Editing a nanobody against a Clostridium DUF1659 protein

The starting design is a 126-residue nanobody that sits against its target, a DUF1659 domain-containing protein from Clostridium, mainly through its CDR3 loop. Structures and binding effects alike come from computation, not from measurement.

Target sequence, possibly one domain of the protein: MEAKKDPKSTSLVIELKSGTNDSGADTFKKKSFSNVKVDAPINNILIVATAIASLLDAPIRNIMLNEVSILSEA

Starting nanobody: QVQLVESGGGLVQAGGSLRLSCAVSGRTDSVQTTGWFRQAPGKEREFVAGITRLGGATYVADSAKGRFTISRDNAKNSVYLQMDSLKPEDTALYYCAANDYYSYRKVRRVDFYAYWGQGTQVTVSS

This is the structural model for those sequences.
């Protein structure tokens, strides 16, 4: 059996500190930005993500990608 | 926990150079931002330079632009401050500081940083 993986979508996710809970631990929220081209170079994605981060007031923990691919028989 | 140990301070004549090192240990993979601050006698601790893991961005205080360069060596878990064209006004205790977060607006603020070293003295004679 031959299988293939085809990229379907990519979204940029910025993980932000949203506050602290009653125990003093940090809490987080995620902002997602869809419409990232599935073949975009990673360096270009990071440049754009860093520019977006500079506009956000909240501290940033991580910049991440969500990637979805379709699996099928070739 | 993150621990920070500064080194490289000393006595130097005006116009000279020093390279400060900040060795980072503990949960080094969680550190997003590392900064250098300094405190002269009778003055408040002030921002000198900062570096982040996001995009390799660096920040340098106006008083140090063109003279000081901050860099990072991930293999050694170390951050460096190259100080050139030193002036007597640069005399201070220099602190390394770190945080698990990046914030464009807060990178220059003392209260942003969660981890601090004990400092290394830099003295610039005329």
């Amino acid at each position: 059996m031959e299988a293939k993986k085809d990229p379907k979508s990519t979204s940029l996710v910025i993980e932000l500190k949203s506050g602290t809970n009653d125990s003093g631990a940090d809490t987080f929220k995620k902002k997602s930005f869809s419409n990232v081209k599935v073949d975009a170079p990673i360096n270009n994605i990071l440049i754009v993500a860093t520019a977006i981060a500079s506009l956000l007031d909240a501290p940033i923990r991580n910049i991440m990608l969500n990637e979805v691919s379709i699996l099928s028989e070739a | 926990q993150v621990q920070l140990v500064e080194s490289g301070g000393g006595l130097v004549q005006a116009g000279g150079s020093l390279r400060l090192s900040c060795a980072v240990s503990g949960r080094t993979d969680s550190v997003q931002t590392t900064g250098w601050f300094r405190q002269a006698p009778g003055k408040e601790r002030e921002f000198v330079a900062g570096i982040t893991r996001l995009g390799g961005a660096t920040y340098v205080a106006d008083s140090a632009k063109g003279r000081f360069t901050i860099s990072r060596d991930n293999a050694k878990n170390s951050v460096y401050l190259q100080m050139d064209s030193l002036k007597p006004e640069d005399t201070a205790l220099y602190y390394c500081a770190a945080n698990d977060y990046y914030s464009y607006r807060k990178v220059r603020r003392v209260d942003f940083y969660a981890y601090w070293g004990q400092g290394t003295q830099v003295t610039v004679s005329s």

Numbering runs sequentially along each chain, not by an antibody scheme. In CDR3, Tyr101 lies among the target's Lys17, Phe28, Pro59, Ile60 and Arg61 and hydrogen bonds to its Asp26. Tyr102 rests against target Ala53 and Ile60, pairing with the latter backbone to backbone. Tyr104 meets target Ser54, and Arg105 forms a salt bridge with target Asp57. From CDR1, Gln32 hydrogen bonds to the backbone of target Arg61, while Leu54 in CDR2 leans on target Ile63.

Every edit is in the nanobody. Each trial modifies, and is compared with, the incumbent, meaning the best design so far.

1. Problem: What does Tyr101Arg/Arg105Gln do in CDR3? Solution: The pair is expected to hurt binding. It removes both the ring beside target Phe28 and the charge paired with target Asp57. The variant cannot be placed reliably, so its contacts are unknown, and neither edit can be blamed alone. The starting design remains the incumbent.

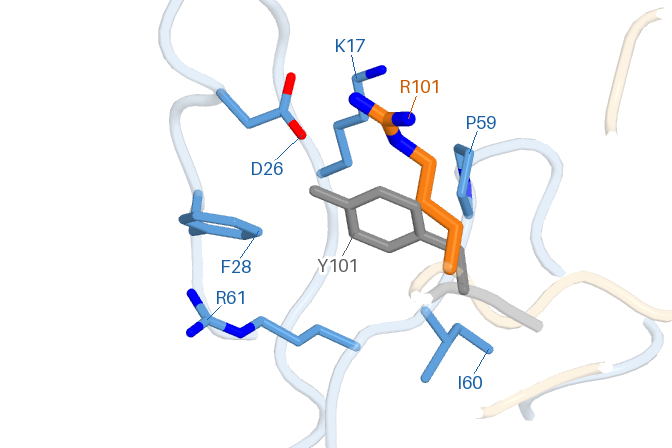
Tyr101Arg, with the variant laid onto the earlier design's pose near target Asp26, Phe28 and Arg61, showing the old side chain in gray, the new in orange and target residues in blue. In every panel, a dashed line is a polar contact in that particular model; only those that persist from model to model count as bonds in the text.

2. Problem: How does Ala57Lys fare in CDR2? Solution: Affinity is expected to stay about the same. The alanine makes no consistent contact, while the longer lysine reaches Thr50 on the target's helix. A touch from such a flexible side chain apparently adds little, and the edit is dropped.

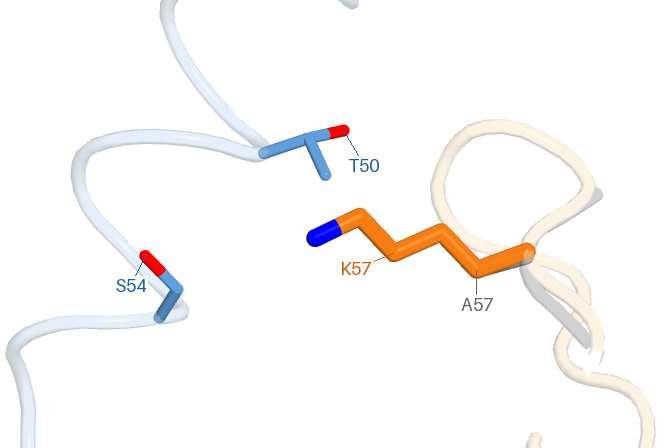
Ala57Lys with target Thr50 and Ser54.

3. Problem: What follows from Tyr104Lys in CDR3? Solution: Little change in binding is expected. Tyrosine rests on target Ser54, whereas lysine only grazes it, and the nanobody's Tyr102 gains a hydrogen bond to that serine. Either these changes offset each other or the ring contributes little here. Tyr104 stays.

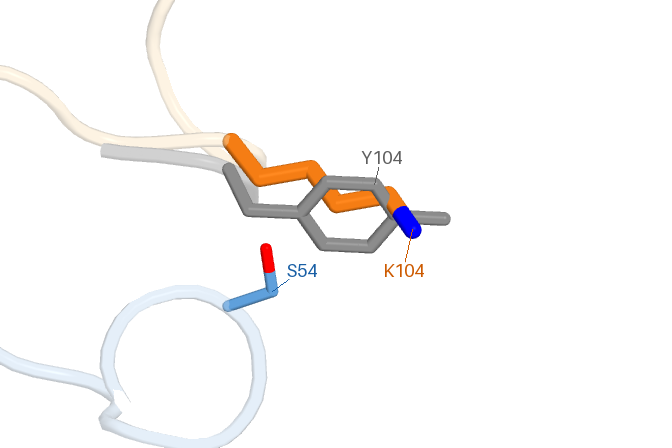
Tyr104Lys with target Ser54.

4. Problem: And Ser103Tyr, one position earlier? Solution: This edit is expected to enhance affinity greatly. Serine only brushes the target's loop at Asp57 and Pro59. Tyrosine lies along Asp57, Ala58 and Pro59 and hydrogen bonds to Asp57, so it plausibly supplies both a broad surface and a polar partner. The nanobody also gains hydrogen bonds from its Gly55 backbone to target Thr50 and from Tyr102 to target Ser54. This becomes the incumbent.

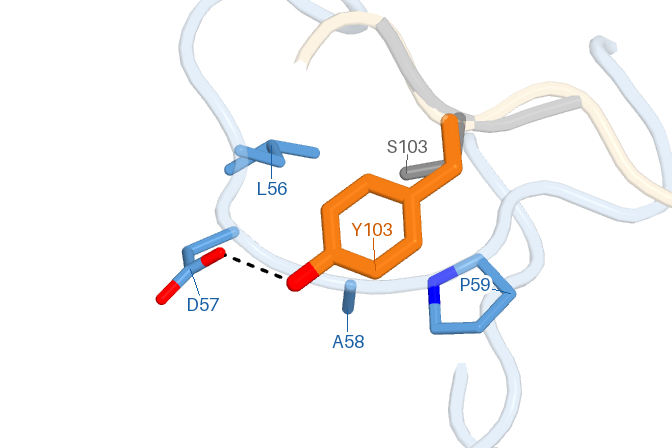
Ser103Tyr with target Asp57, Ala58 and Pro59.

5. Problem: What happens with Tyr103Ile at the same position? Solution: Isoleucine is expected to reduce affinity. It keeps contact with target Pro59 but loses Ala58 and Asp57, hydrogen bond included. The shorter, branched side chain seems unable to span the loop, and a new hydrogen bond from nanobody Arg53 to target Asn62 does not compensate. Tyr103 stays.

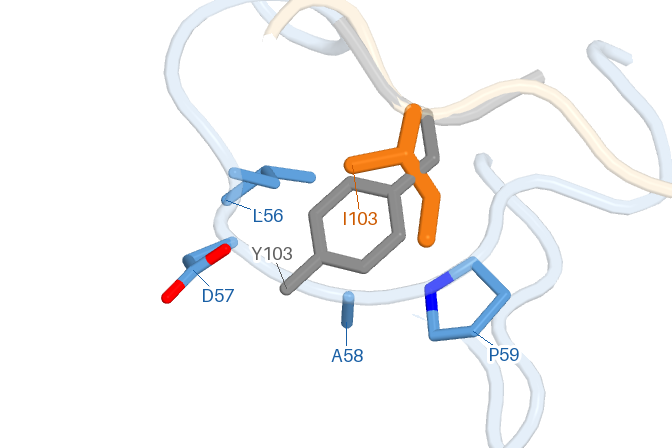
Tyr103Ile with target Asp57, Ala58 and Pro59.

6. Problem: What is the effect of Gly55Pro in CDR2? Solution: It is expected to leave binding essentially unchanged. Glycine's backbone hydrogen bond to target Thr50 gives way to a proline ring resting on the helix at Leu46 and Thr50. This looks like an even trade of polar for nonpolar contact, and the incumbent stands.

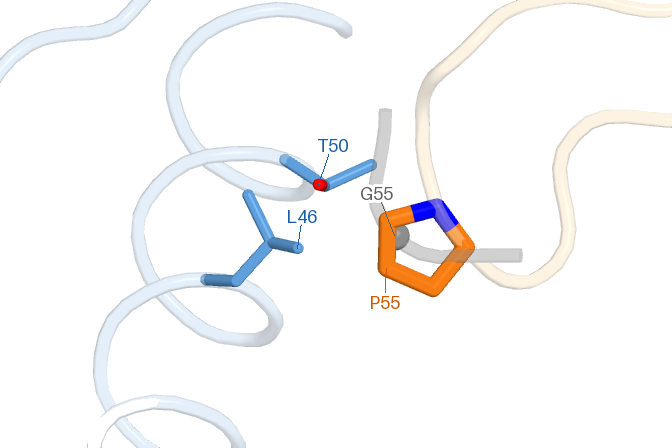
Gly55Pro with target Leu46 and Thr50.

7. Problem: How does Tyr101Arg behave by itself? Solution: It is expected to hurt badly. Tyrosine fills the space between the target's strand residues Lys17, Phe28 and Arg61 and its loop residues Pro59 and Ile60, while bonding to Asp26. With arginine, the model finds no dependable placement. A flexible cation probably suits this spot poorly, given the nonpolar surfaces and two positive neighbours. The edit is discarded.

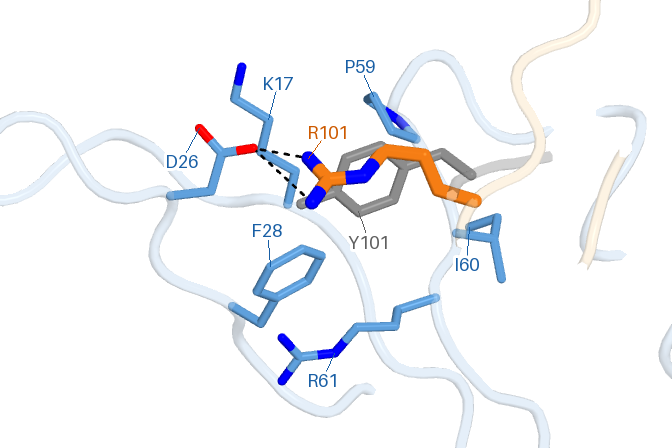
Tyr101Arg with target Lys17, Asp26, Phe28, Pro59, Ile60 and Arg61.

8. Problem: What does Gln32Lys bring to CDR1? Solution: Lysine is expected to help. It retains glutamine's hydrogen bond to the backbone of target Arg61 but no longer nestles against that residue. At target Ala53, nanobody Tyr104 takes over from Tyr102, and the hydrogen bonds from Gly55 to target Thr50 and from Tyr102 to target Ser54 disappear. These contacts do not explain the gain, although a charged amine may be a better donor to a backbone carbonyl. The variant is the new incumbent.

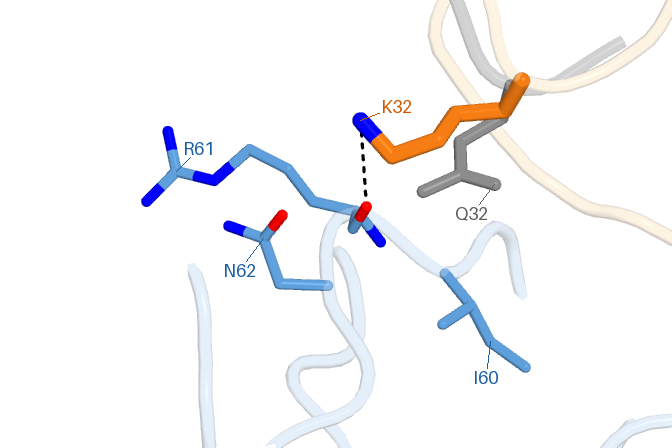
Gln32Lys with target Ile60, Arg61 and Asn62.

9. Problem: Does Lys106Arg, further along CDR3, make a difference? Solution: No appreciable effect on affinity is expected. Lysine has no lasting contact with the target, and arginine just skims target Asp57. The charge is conserved and the position seems peripheral, so Lys106 remains.

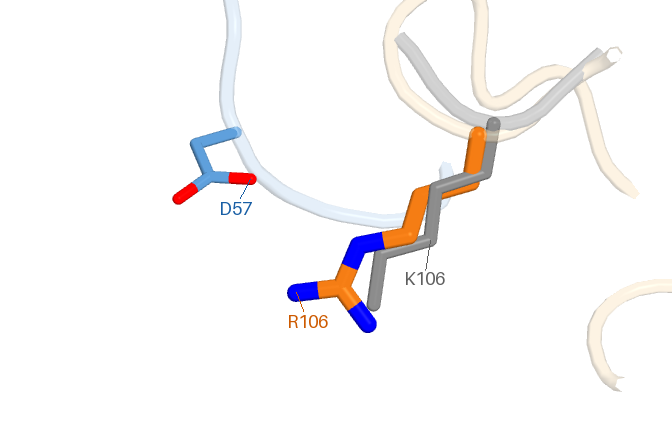
Lys106Arg with target Asp57.

10. Problem: What about Arg105Tyr next door? Solution: The swap is expected to reduce affinity. Arginine forms a salt bridge with target Asp57 and a hydrogen bond to the backbone of target Leu55. Tyrosine gives up both and lies against target Leu56 and Asp57, while the contact with target Ala53 passes from Tyr104 back to Tyr102. In this design, the ring apparently does not repay the lost polar bonds. The incumbent is unchanged.

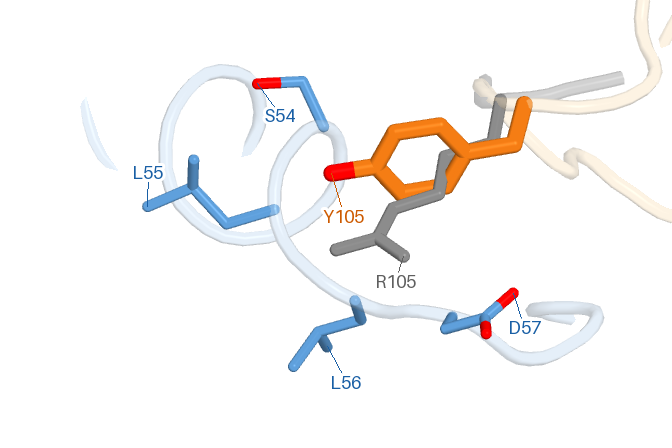
Arg105Tyr with target Leu55, Leu56 and Asp57.

11. Problem: Where does Tyr103Met lead? Solution: Methionine is expected to hurt binding. It covers the same target residues as tyrosine, Asp57, Ala58 and Pro59, but makes no hydrogen bond to Asp57. Reach alone therefore seems insufficient, and the hydroxyl, the rigid ring or both probably matter. Tyr103 is retained.

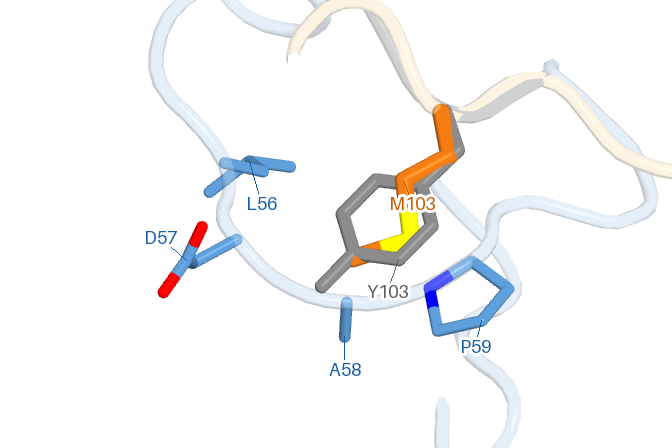
Tyr103Met with target Asp57, Ala58 and Pro59.

12. Problem: What comes of Tyr103Val/Tyr104Leu? Solution: Together they are expected to lower affinity. Of Tyr103's partners on the target loop, valine keeps only Pro59. Leucine holds target Ala53 and Ser54 but loses Thr50. Nanobody Arg105 also shifts its hydrogen bond from the backbone of target Leu55 to that of Ser54 and sits less snugly against Asp57. Valine's losses echo isoleucine's, though this trial cannot separate the edits. Neither is kept.

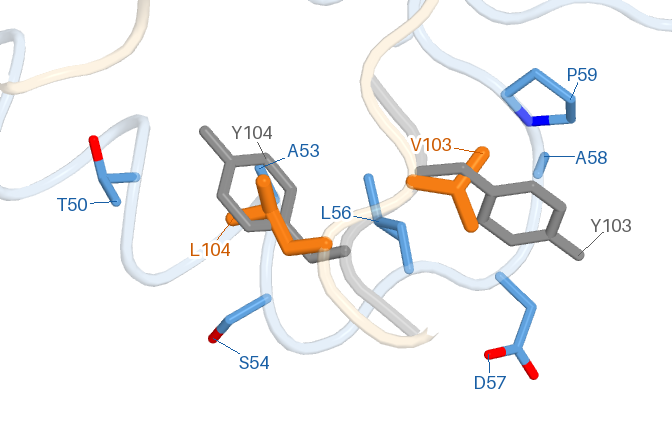
Tyr103Val/Tyr104Leu with target Thr50, Ala53, Ser54, Asp57 and Pro59.

13. Problem: How does the nanobody respond to Tyr101Ala/Tyr102Phe? Solution: These edits are expected to hurt severely. Alanine loses target Lys17, Asp26, Phe28 and Arg61, and only grazes Pro59 and Ile60. Phe102 preserves the backbone pairing with target Ile60 but not the close fit against it, and Arg105 loses its bond to target Leu55. The space vacated at 101 is a likely cause, though both edits may contribute. The incumbent holds.

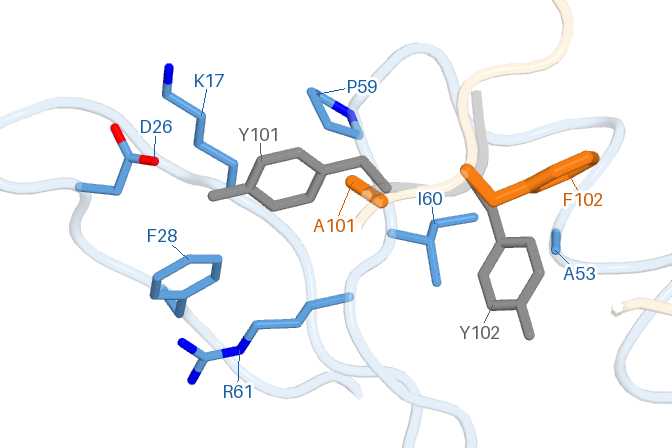
Tyr101Ala/Tyr102Phe with target Asp26, Phe28, Pro59, Ile60 and Arg61.

14. Problem: And Tyr102Phe alone? Solution: It is expected to reduce affinity, though less than the preceding pair, which points to an added cost from Ala101. Phenylalanine keeps the backbone bond and contact with target Ile60, and adds target Ala53. The only evident loss is nanobody Arg105's bond to the backbone of target Leu55, so the contacts leave the hydroxyl's role unclear. Tyr102 stays.

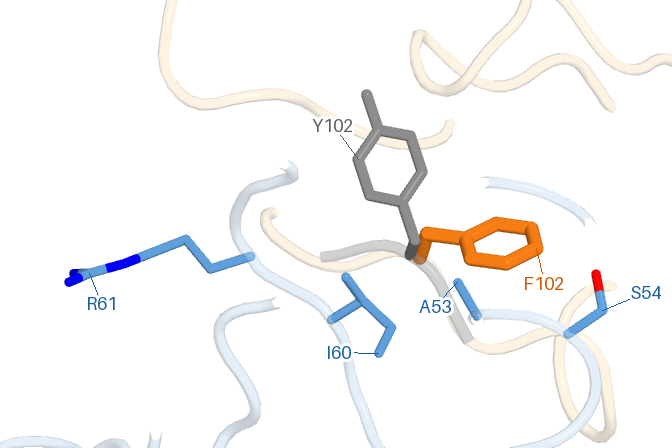
Tyr102Phe with target Ala53, Ser54 and Ile60.

15. Problem: What happens when Gly55Pro/Arg105Tyr are combined? Solution: The combination is expected to enhance affinity. Proline settles on target Leu46 and Thr50, while tyrosine again exchanges arginine's polar bonds for contact with target Leu56 and Asp57. Proline is the only difference from trial 10, so it is predicted to help alongside Tyr105. Unlike in trial 6, the glycine it replaces has no hydrogen bond to lose, which may explain the benefit. Proline alone is untested with Lys32, so tyrosine's share is uncertain. Both edits enter the incumbent.

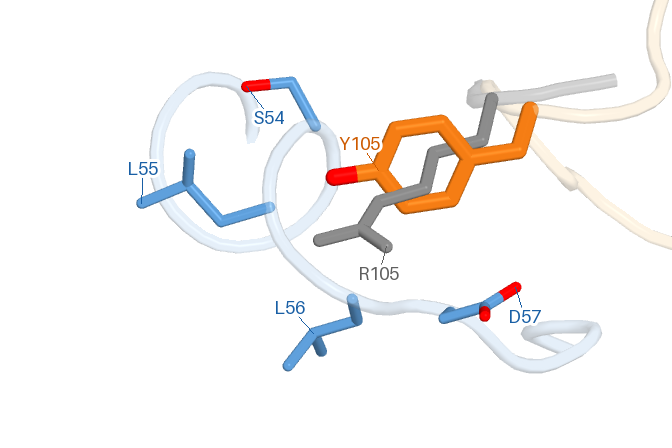
Arg105Tyr with target Leu55, Leu56 and Asp57.

16. Problem: How does Leu54Phe/Tyr103His, spanning CDR2 and CDR3, turn out? Solution: A large reduction in affinity is expected. Phenylalanine keeps leucine's partners, target Thr50 and Ile63, and adds Leu46 and Ala49. Histidine reproduces tyrosine's loop contacts, including the bond to target Asp57. However, nanobody Pro55 loses target Leu46, and Tyr105 loses target Leu56 and Asp57. The bulkier residue at 54 may displace the nanobody, or the smaller ring at 103 may support it less well. Both edits are set aside.

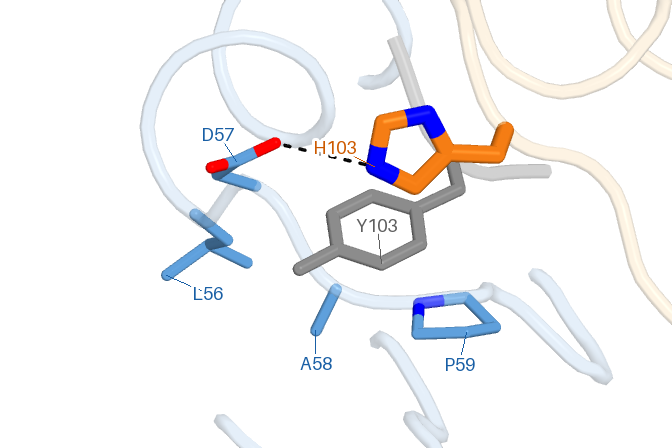
Tyr103His with target Asp57, Ala58 and Pro59.

17. Problem: What does Asp29Ser do in CDR1? Solution: Its expected effect on binding is negligible. Neither side chain engages the target consistently, so removing this negative charge seems to matter little. Asp29 remains.

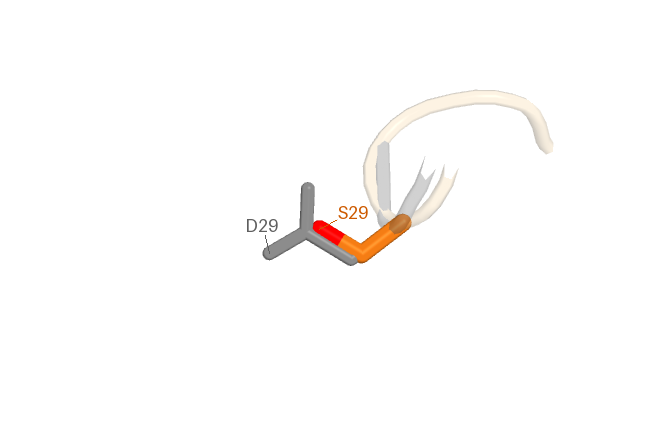
Asp29Ser, with no target residue close enough to be drawn.

18. Problem: What results from Leu54Ile/Tyr101Phe? Solution: This pair is expected to hurt. Isoleucine still meets target Thr50 and Ile63, and phenylalanine keeps the ring's neighbours, but the hydrogen bond to target Asp26 is gone. The missing hydroxyl is the visible suspect, although isoleucine's different branching cannot be excluded. The incumbent stays.

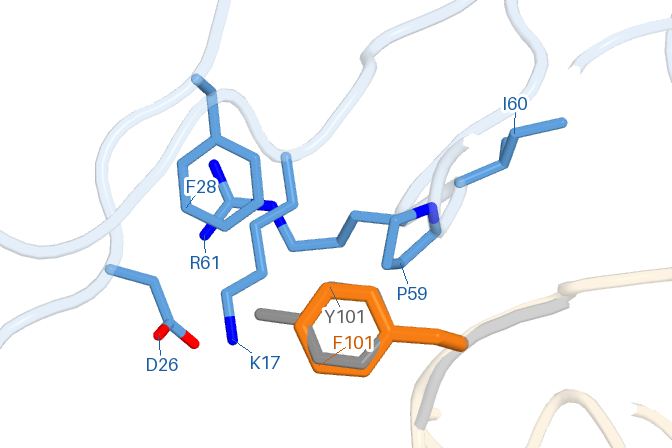
Tyr101Phe with target Lys17, Asp26, Phe28 and Arg61.

19. Problem: How does Lys32Arg/Pro55Phe fare? Solution: It is expected to reduce affinity sharply. Arginine keeps the bond to the backbone of target Arg61 and adds one to Asn62, while Tyr105 gains one to the backbone of target Ser54. Yet phenylalanine holds only target Leu46, and both it and nanobody Leu54 lack contact with target Thr50. The large ring may push CDR2 off the helix, though neither edit is isolated. The pair is not adopted.

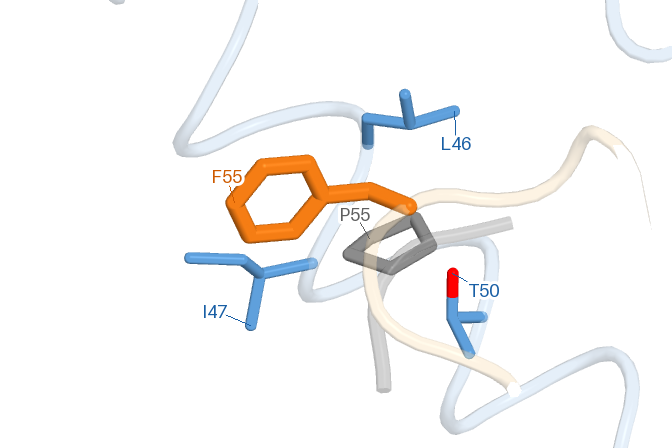
Pro55Phe with target Leu46, Ile47 and Thr50.

The best design overall is the incumbent from trial 15, carrying Gln32Lys/Gly55Pro/Ser103Tyr/Arg105Tyr. Its interface is modelled with confidence, and it is expected to bind much more strongly than the starting nanobody.

Final sequence: QVQLVESGGGLVQAGGSLRLSCAVSGRTDSVKTTGWFRQAPGKEREFVAGITRLPGATYVADSAKGRFTISRDNAKNSVYLQMDSLKPEDTALYYCAANDYYYYYKVRRVDFYAYWGQGTQVTVSS

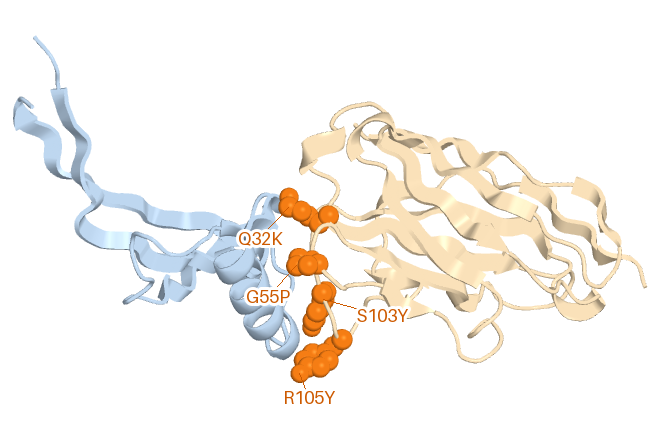
The whole final complex, with the target in pale blue, the nanobody in pale orange and side chains that differ from the start as orange spheres.

What does this target want from a binder? The predictions favor a run of CDR3 tyrosines. Tyr101 fills the site around target Phe28 and bonds to Asp26, Tyr102 pairs with the backbone of target Ile60, and Tyr103 covers the target loop from Asp57 to Pro59 while bonding to Asp57. Around this core, they favor lysine at 32 for the backbone of target Arg61, and compact nonpolar residues, Leu54 and Pro55, against target Leu46, Thr50 and Ile63. Tyrosine at 105 is favored only in company with Pro55, and arginine does better without it. Nanobody positions 29, 57, 104 and 106 appear tolerant of the single edits tried.

The predictions argue against arginine or alanine at 101, aliphatic side chains at 103 and removal of the hydroxyl at 102. They also caution against phenylalanine at 54, 55 or 101, though each is seen only in a paired edit. Above all, they favor preserving the fit of the whole interface, since an added contact counts for little when others slip away.